# A Helical Minibinder on the Surface of an HPt Domain

A methionine sits one helical turn from an aspartate on the surface of an HPt domain-containing protein from Alphaproteobacteria, placing a flexible, oily side chain beside a negative charge. This protein is the target of an 84-residue minibinder built from two helices. All structures and binding effects described here come from computation, and none has been measured.

Target sequence: MKNSDKKEKGIKVFKRINRLKIRLGRENDARPGHIDEKAVDEAQAMIATLCSQCPNAIGGYLGELAKLWKEMRDMPESPERENVSKSIFTLAHEIKDIGAMCGYDLTAYFAESLRDYIFETELNLDAQRVIIQAHLDAMQVAFKQGAQETDGPMAEELKRVVKIAIEKYS

Starting binder sequence: MRRRRSSRREREEEREHREARKILREALKQMKALRSLLVELLPEDDTGDDEDDDEPEELEEELEELLEEFKEYFEEVEESMGKR

Predicted starting complex, target first:
Amino acid sequence: MKNSDKKEKGIKVFKRINRLKIRLGRENDARPGHIDEKAVDEAQAMIATLCSQCPNAIGGYLGELAKLWKEMRDMPESPERENVSKSIFTLAHEIKDIGAMCGYDLTAYFAESLRDYIFETELNLDAQRVIIQAHLDAMQVAFKQGAQETDGPMAEELKRVVKIAIEKYS
Amino acid sequence: MRRRRSSRREREEEREHREARKILREALKQMKALRSLLVELLPEDDTGDDEDDDEPEELEEELEELLEEFKEYFEEVEESMGKR
């Protein structure tokens, strides 16, 4: 029912990290260093454990995005279509965020591109059928490449194809 | 053909999965911030023993408390993610 308790707990933890950084900066003018490498290893292990959930999480987001696109693709211009478009915008933003956190940088890149396309362009139903579909396809290909794939010839080809689709059909 | 309505159980599952993904994102953000702070505090080349007694003890205690808070938070996040 109330997610505010969990959100407030996360905010308090984040504020403590920030306060500690400020305190450390003021006290460590000369040099850093009084932390055991084991603490770094523990934090990294916790991150790795959480990251093991990334494929399932991103796959779930992409599935929801594909479902929303199937709904919107065949809808005429209408307030209902616009509501689905807002949901796609929000979901693309969430995919960008979790993708970046998980190291799925190419997936996050196309999610950001899709978010920006929906926000910045006037509605053209025929253009959307090509451009949104190209983004979803690119995100799926990028996602299947794994978390560590950031750049390379295939990534540049995907970016070029999506950019061309935007330029030709906008 | 109309959009198929999910059962109540399926809708609850979808909400739980969305919430779990938001929790994962936030937890990763917090843990990466913690790790970044800890890395910044590593000794530069194993000579950090020269000046460690006076000022670092209070800082070390606060960092250990912060680590314990994160371990508790991590356990809550794992339970929220529904690990089996």

The methionine is the target's M101 and the aspartate its D97. The binder's first helix passes over both and continues toward the target loop spanning R31 to D36. Its second helix runs back past target R16, M46 and K6. Substitutions always refer to the binder, and each variant is compared with the current lead, initially the starting design.

## The first helix near D97, M101 and E64

The first variant combines R25K and D45H. Binder R25 lies against target I98 and forms a salt bridge with D97, while D45, in a loop, has no lasting contact. The pair is predicted to weaken binding greatly, and no reliable bound arrangement emerges. Lysine keeps the charge but may be a poor stand-in for arginine's broad guanidinium group.

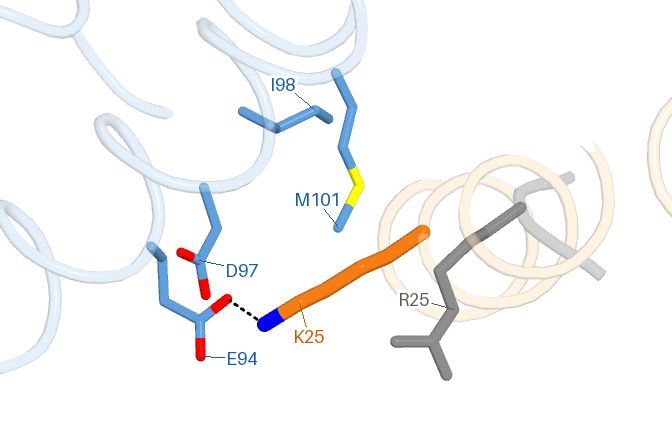
R25K near target E94, D97, I98 and M101, with the old side chain gray, the new one orange and target residues blue. In every panel, a dashed line is a polar contact in that particular model; a bond that most other predictions lack is treated as absent in the text.

K32I, V39I and Y73T come next. Binder K32 rests on target I47 and hydrogen-bonds to the M101 backbone, V39 meets target V40, and Y73 grazes target G10. This variant ranks far worse. Without a dependable model of the complex, the loss cannot be traced to any one substitution.

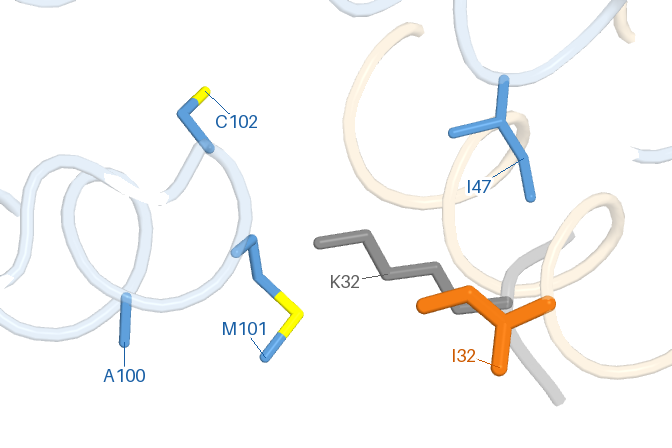
K32I overlaid on the earlier pose, beside target I47, A100, M101 and C102.

Another variant carries R3Q, R21L and Q30L. Binder R3 makes no persistent contact, but R21 stretches over target A57, G60 and Y61 and pairs with E64. Binder Q30 touches target F14 and hydrogen-bonds to the G10 backbone. The modelled interaction gets much weaker, and its geometry becomes uncertain. Leucine can supply neither polar bond, a plausible cause.

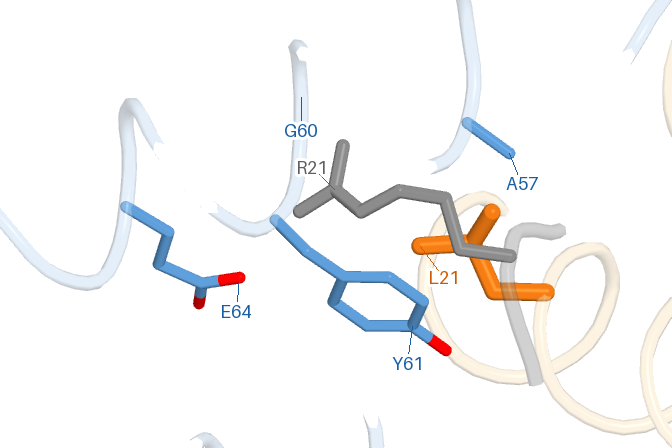
R21L beside target A57, G60, Y61 and E64.

R3H with R21K alters the same free N-terminal position and the same partner of target E64. The combination is predicted to be very harmful, again leaving no trustworthy pose. Since R3 contributes no stable contact, suspicion falls on position 21, where positive charge alone may not replace arginine's reach and flat shape.

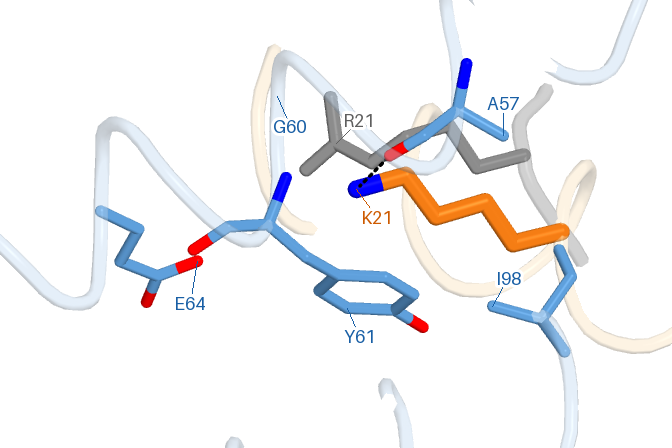
R21K among target A57, G60, Y61, E64 and I98.

## The connecting loop and the flanks of the helices

Q30N, L42I and E65K act on separate regions. Binder Q30 bonds to the target's G10 backbone, L42 nestles against target I35, E37 and V40, and E65 pairs with target R16. Together they are predicted to diminish binding sharply, with no clear docking position. A shortened hydrogen-bond donor, a branched residue in the loop and a positive charge facing R16 could each contribute.

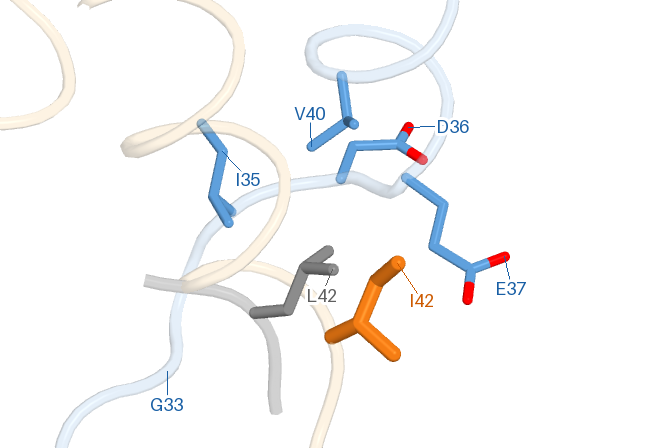
L42I overlaid on the earlier pose, near target G33, I35, D36, E37 and V40.

L38Q and L42Y replace neighboring binder leucines. Both touch target I35 and V40, and L38 also covers A39. The variant ranks far worse and cannot be placed with confidence. A polar amide and a bulky ring may fit poorly on this small aliphatic patch.

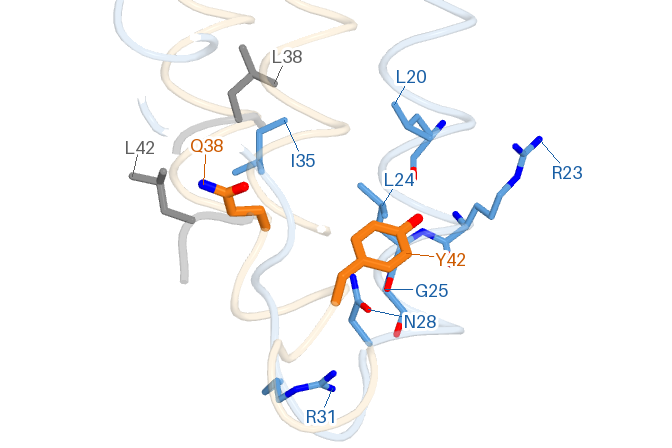
L42Y and L38Q overlaid on the earlier pose, with target residues including L20, L24, R31 and I35.

R21H is paired with E78P. Binder R21 bridges to target E64, whereas E78 only brushes target T49. The modelled interaction again becomes much weaker, without a settled pose. Histidine is shorter than arginine and mostly uncharged, and proline can disrupt the second helix, so either may be responsible.

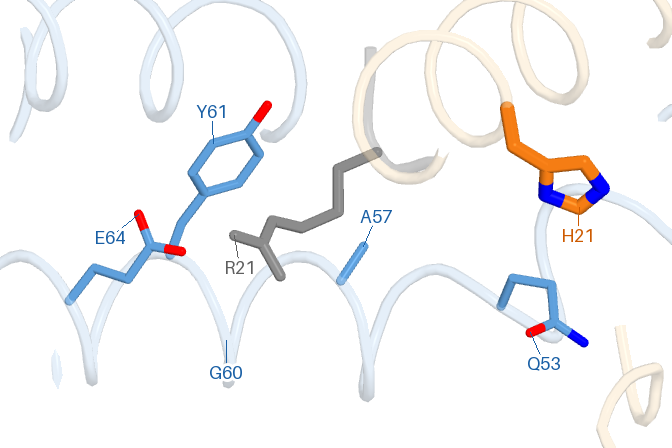
R21H overlaid on the earlier pose, near target Q53, A57, G60, Y61 and E64.

## The nonpolar surface around I47 and M46

K32I returns alongside S36D and D45H. Binder K32 contacts target I47 and the M101 backbone, while S36 and D45 have no regular partners. This combination is predicted to strengthen binding, and it becomes the current lead, carrying all three substitutions forward.

Binder I32 now lies against both I47 and M101, and R25 gains a salt bridge to target E94. The new D36 and H45 remain unengaged. Isoleucine plausibly suits its nonpolar neighbors, but K32I and D45H have each appeared in a much poorer variant, so no single change can take the credit.

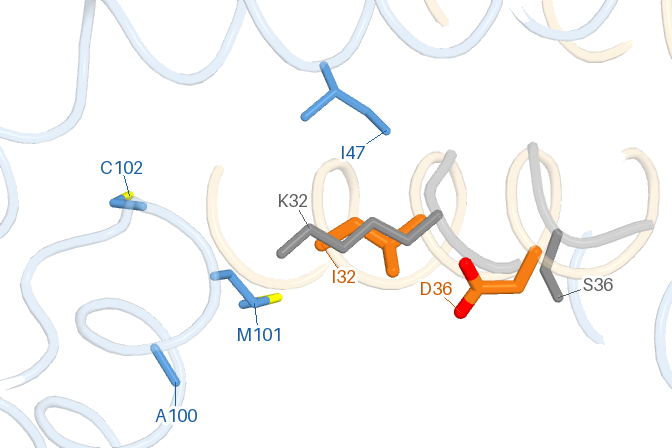
K32I and S36D, shown with target I47, A100, M101 and C102.

F70M and F74R remove aromatic rings from the second helix. In the current lead, F70 touches target V13 and I17, and F74 covers target M46, T49 and L50. The pair is predicted to be harmless but brings no gain, and it is not kept. The binder shifts, placing M70 on target A43, M46 and I47, while R74 retains M46 and L50. Long, flexible side chains apparently compensate for the rings.

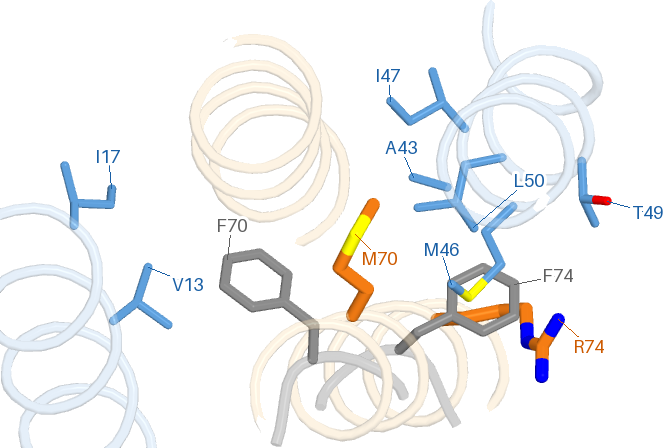
F74R and F70M with target V13, I17, A43, M46, I47, T49 and L50.

E19H, L34V and L38I follow. Binder E19 touches target N3, L34 skims target I17, A43 and M46, and L38 sits on target I35, A39 and V40. The variant ranks worse. H19 finds no stable partner and V34 meets I17, but binder I38 and L41 both lose target I35. Branching close to the backbone at position 38 may loosen the fit against the target loop.

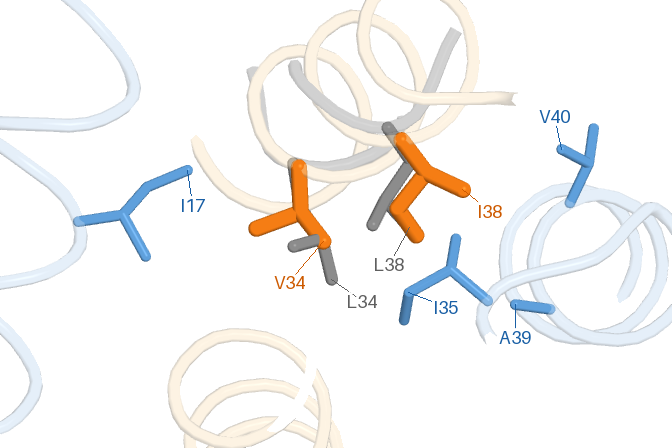
L38I and L34V near target I17, I35, A39 and V40, with the old binder overlaid on the new pose.

## Charged partners on both sides of the site

P43I, K71L and E76M introduce nonpolar side chains. Binder P43 lightly touches target P32 and I35, K71 pairs with target E42, and E76 pairs with target K9. The set is predicted to diminish binding. In the shifted complex, L71 contacts target R23 and M46, while I43 and M76 hold no steady contact. The new packing probably fails to repay the lost salt bridges.

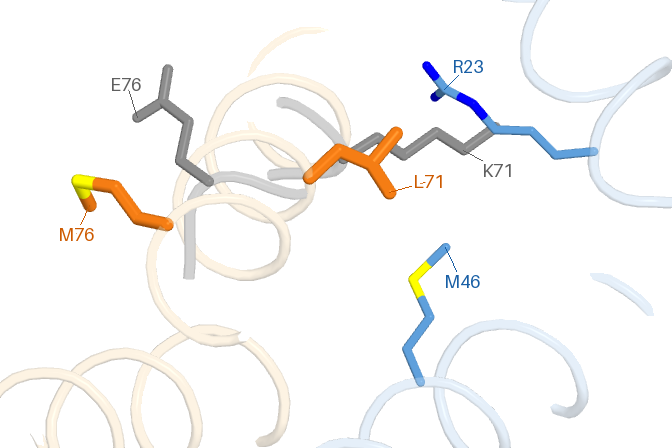
K71L and E76M with target R23 and M46, the old binder overlaid on the new pose.

R25K is next combined with F70M. Binder R25 now lies on target I98 and M101 and bridges E94 and D97, while F70 touches target V13 and I17. The modelled interaction gets weaker. K25 keeps the salt bridges but loses I98, M70 loses I17, and binder L28 leaves M101. Arginine may therefore matter for packing as well as charge, although F70M could share the cost.

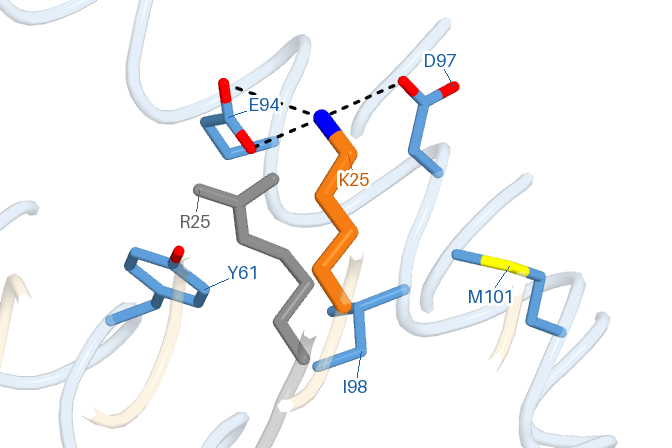
R25K amid target Y61, E94, D97, I98 and M101.

R25E, E65Q and E76A each alter a salt bridge: binder R25 with target E94 and D97, E65 with target R16, and E76 with target K9. The changes are predicted to be very harmful. Q65 still hydrogen-bonds to R16, and A76 only grazes target M1 and K6. E25 touches M101 but puts a negative charge near D97, and this repulsion probably adds to the cost of the missing ion pairs.

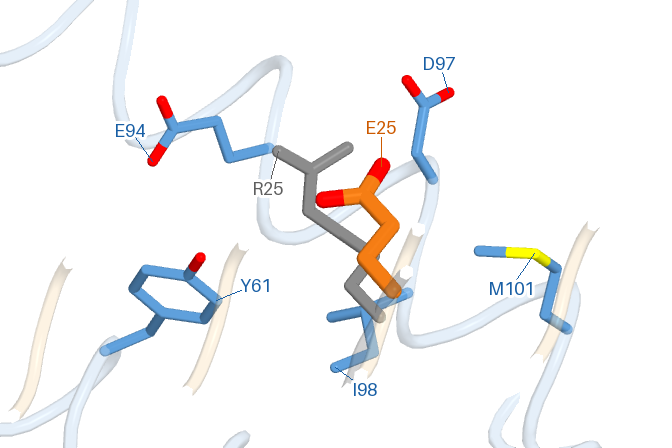
R25E with target Y61, E94, D97, I98 and M101.

E19R, R25K and F74R form another variant. Binder E19 meets target N3, R25 spans the acidic pair along with I98 and M101, and F74 covers target M46, T49 and L50. It ranks far worse. R19 and R74 keep their predecessors' partners, but K25 again lacks I98, and binder K29 loses D97 and M101. This fits a preference for arginine at position 25, though the contacts do not fully explain so large a drop.

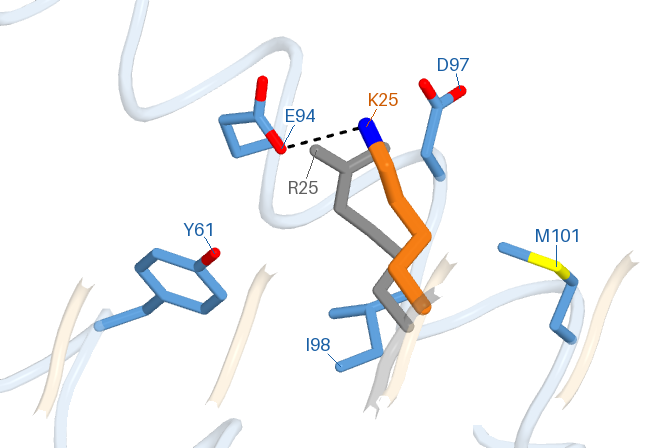
R25K near target Y61, E94, D97, I98 and M101.

## The second helix and the rim of the interface

A27G, L42A and E69A all shorten side chains. Binder A27 brushes target L50, L42 rests on target I35, E37 and V40, and E69 pairs with target R16. Predicted binding is essentially unchanged, and the current lead stays. The smaller residues make only glancing contacts, while binder E26 reaches target F14 and Q30 gains a hydrogen bond to target K21. These additions may offset the losses, and position 42 evidently can accept a small residue.

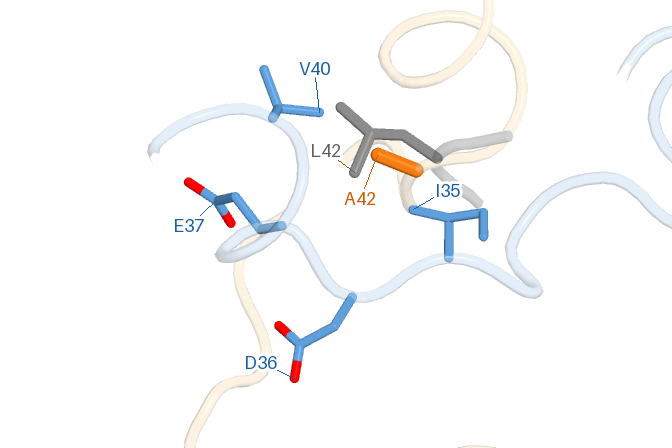
L42A beside target I35, D36, E37 and V40.

L63N and S80P change binder residues that touch target I35 and K6, respectively. They are predicted to weaken binding substantially. The binder moves, and neither new residue keeps a stable contact. Asparagine removes nonpolar surface and proline removes a backbone hydrogen-bond donor, so both may unsettle the second helix.

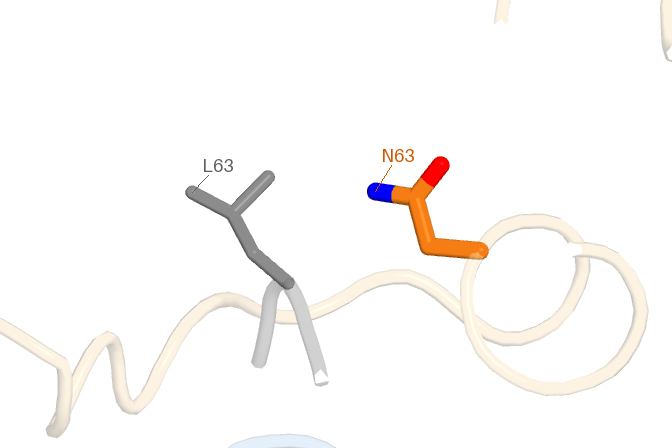
L63N, with the old binder overlaid on the new pose and no target residue close enough to draw.

E76Y and M81E replace the binder's ionic partner for target K9 and a methionine lying on target Q53. The modelled interaction becomes far weaker, with no credible pose. Losing the acid at position 76 and adding charge at a packing position are both possible causes.

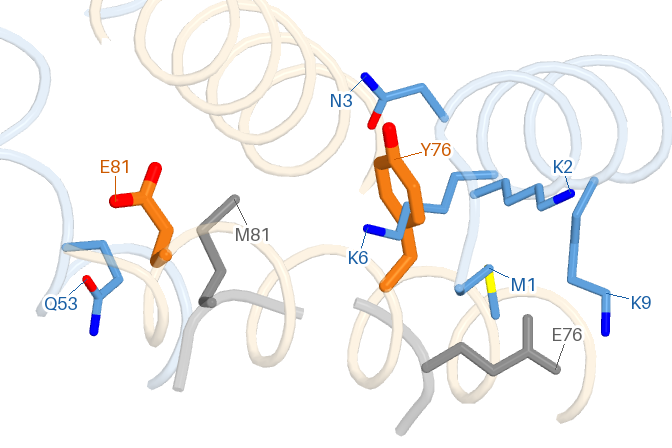
E76Y and M81E overlaid on the earlier pose, with target M1, K2, N3, K6, K9 and Q53.

P56L and R84L change binder residues with no consistent target contact in the current lead. The pair is predicted to boost binding, and both substitutions are kept. L84 settles against target Q53, and L56 lightly touches the target loop from R31 to H34. Binder M31 also gains target A43, and E40 gains target L24. Extra packing at opposite ends of the second helix may explain the improvement, but the contributions are not separated.

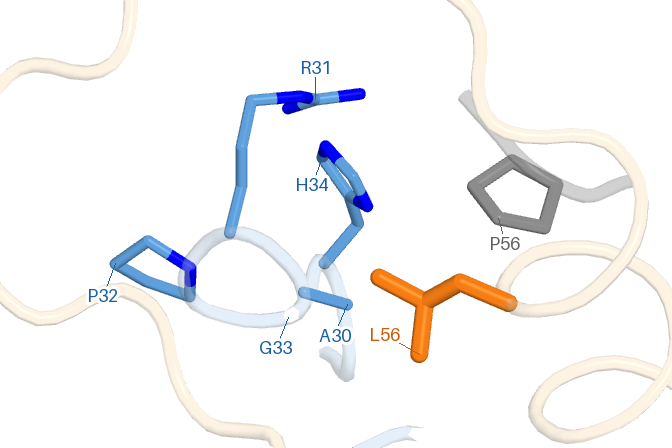
P56L near target A30, R31, P32, G33 and H34, with the old binder overlaid on the new pose.

## What the surface asks of a binder

The best design carries K32I, S36D, D45H, P56L and R84L. It ranks far better than the start, and its interface is modelled with confidence.

Final binder sequence: MRRRRSSRREREEEREHREARKILREALKQMIALRDLLVELLPEHDTGDDEDDDELEELEEELEELLEEFKEYFEEVEESMGKL

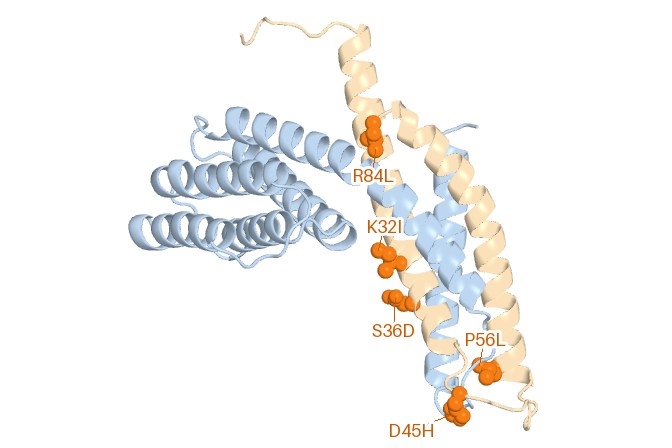
The whole final complex, with the target pale blue, the binder pale orange and side chains that differ from the start as orange spheres.

The predictions favor a nonpolar center edged by complementary charges. Binder L28, M31 and I32 cover the surface formed by target M46, I47, L50 and M101. Binder L38 and L41 meet target I35, with L41 also bonding to the loop backbone, and M81 and L84 rest on target Q53.

At the edges, the models prefer arginine at binder position 21, facing target E64, and at position 25, facing E94 and D97. They also favor retaining Q30 at the target's G10 backbone, K71 opposite target E42, and E76 near the target's lysine-rich N-terminus. These preferences are inferred from variants with several substitutions each. Binder positions 27, 42 and 69 tolerate trimming together, and positions 70 and 74 accept flexible side chains as a pair.

The changes to avoid, on these predictions, are lysine in place of either arginine, an acid facing target D97, polar replacements for binder L38 or L63, and proline late in the second helix.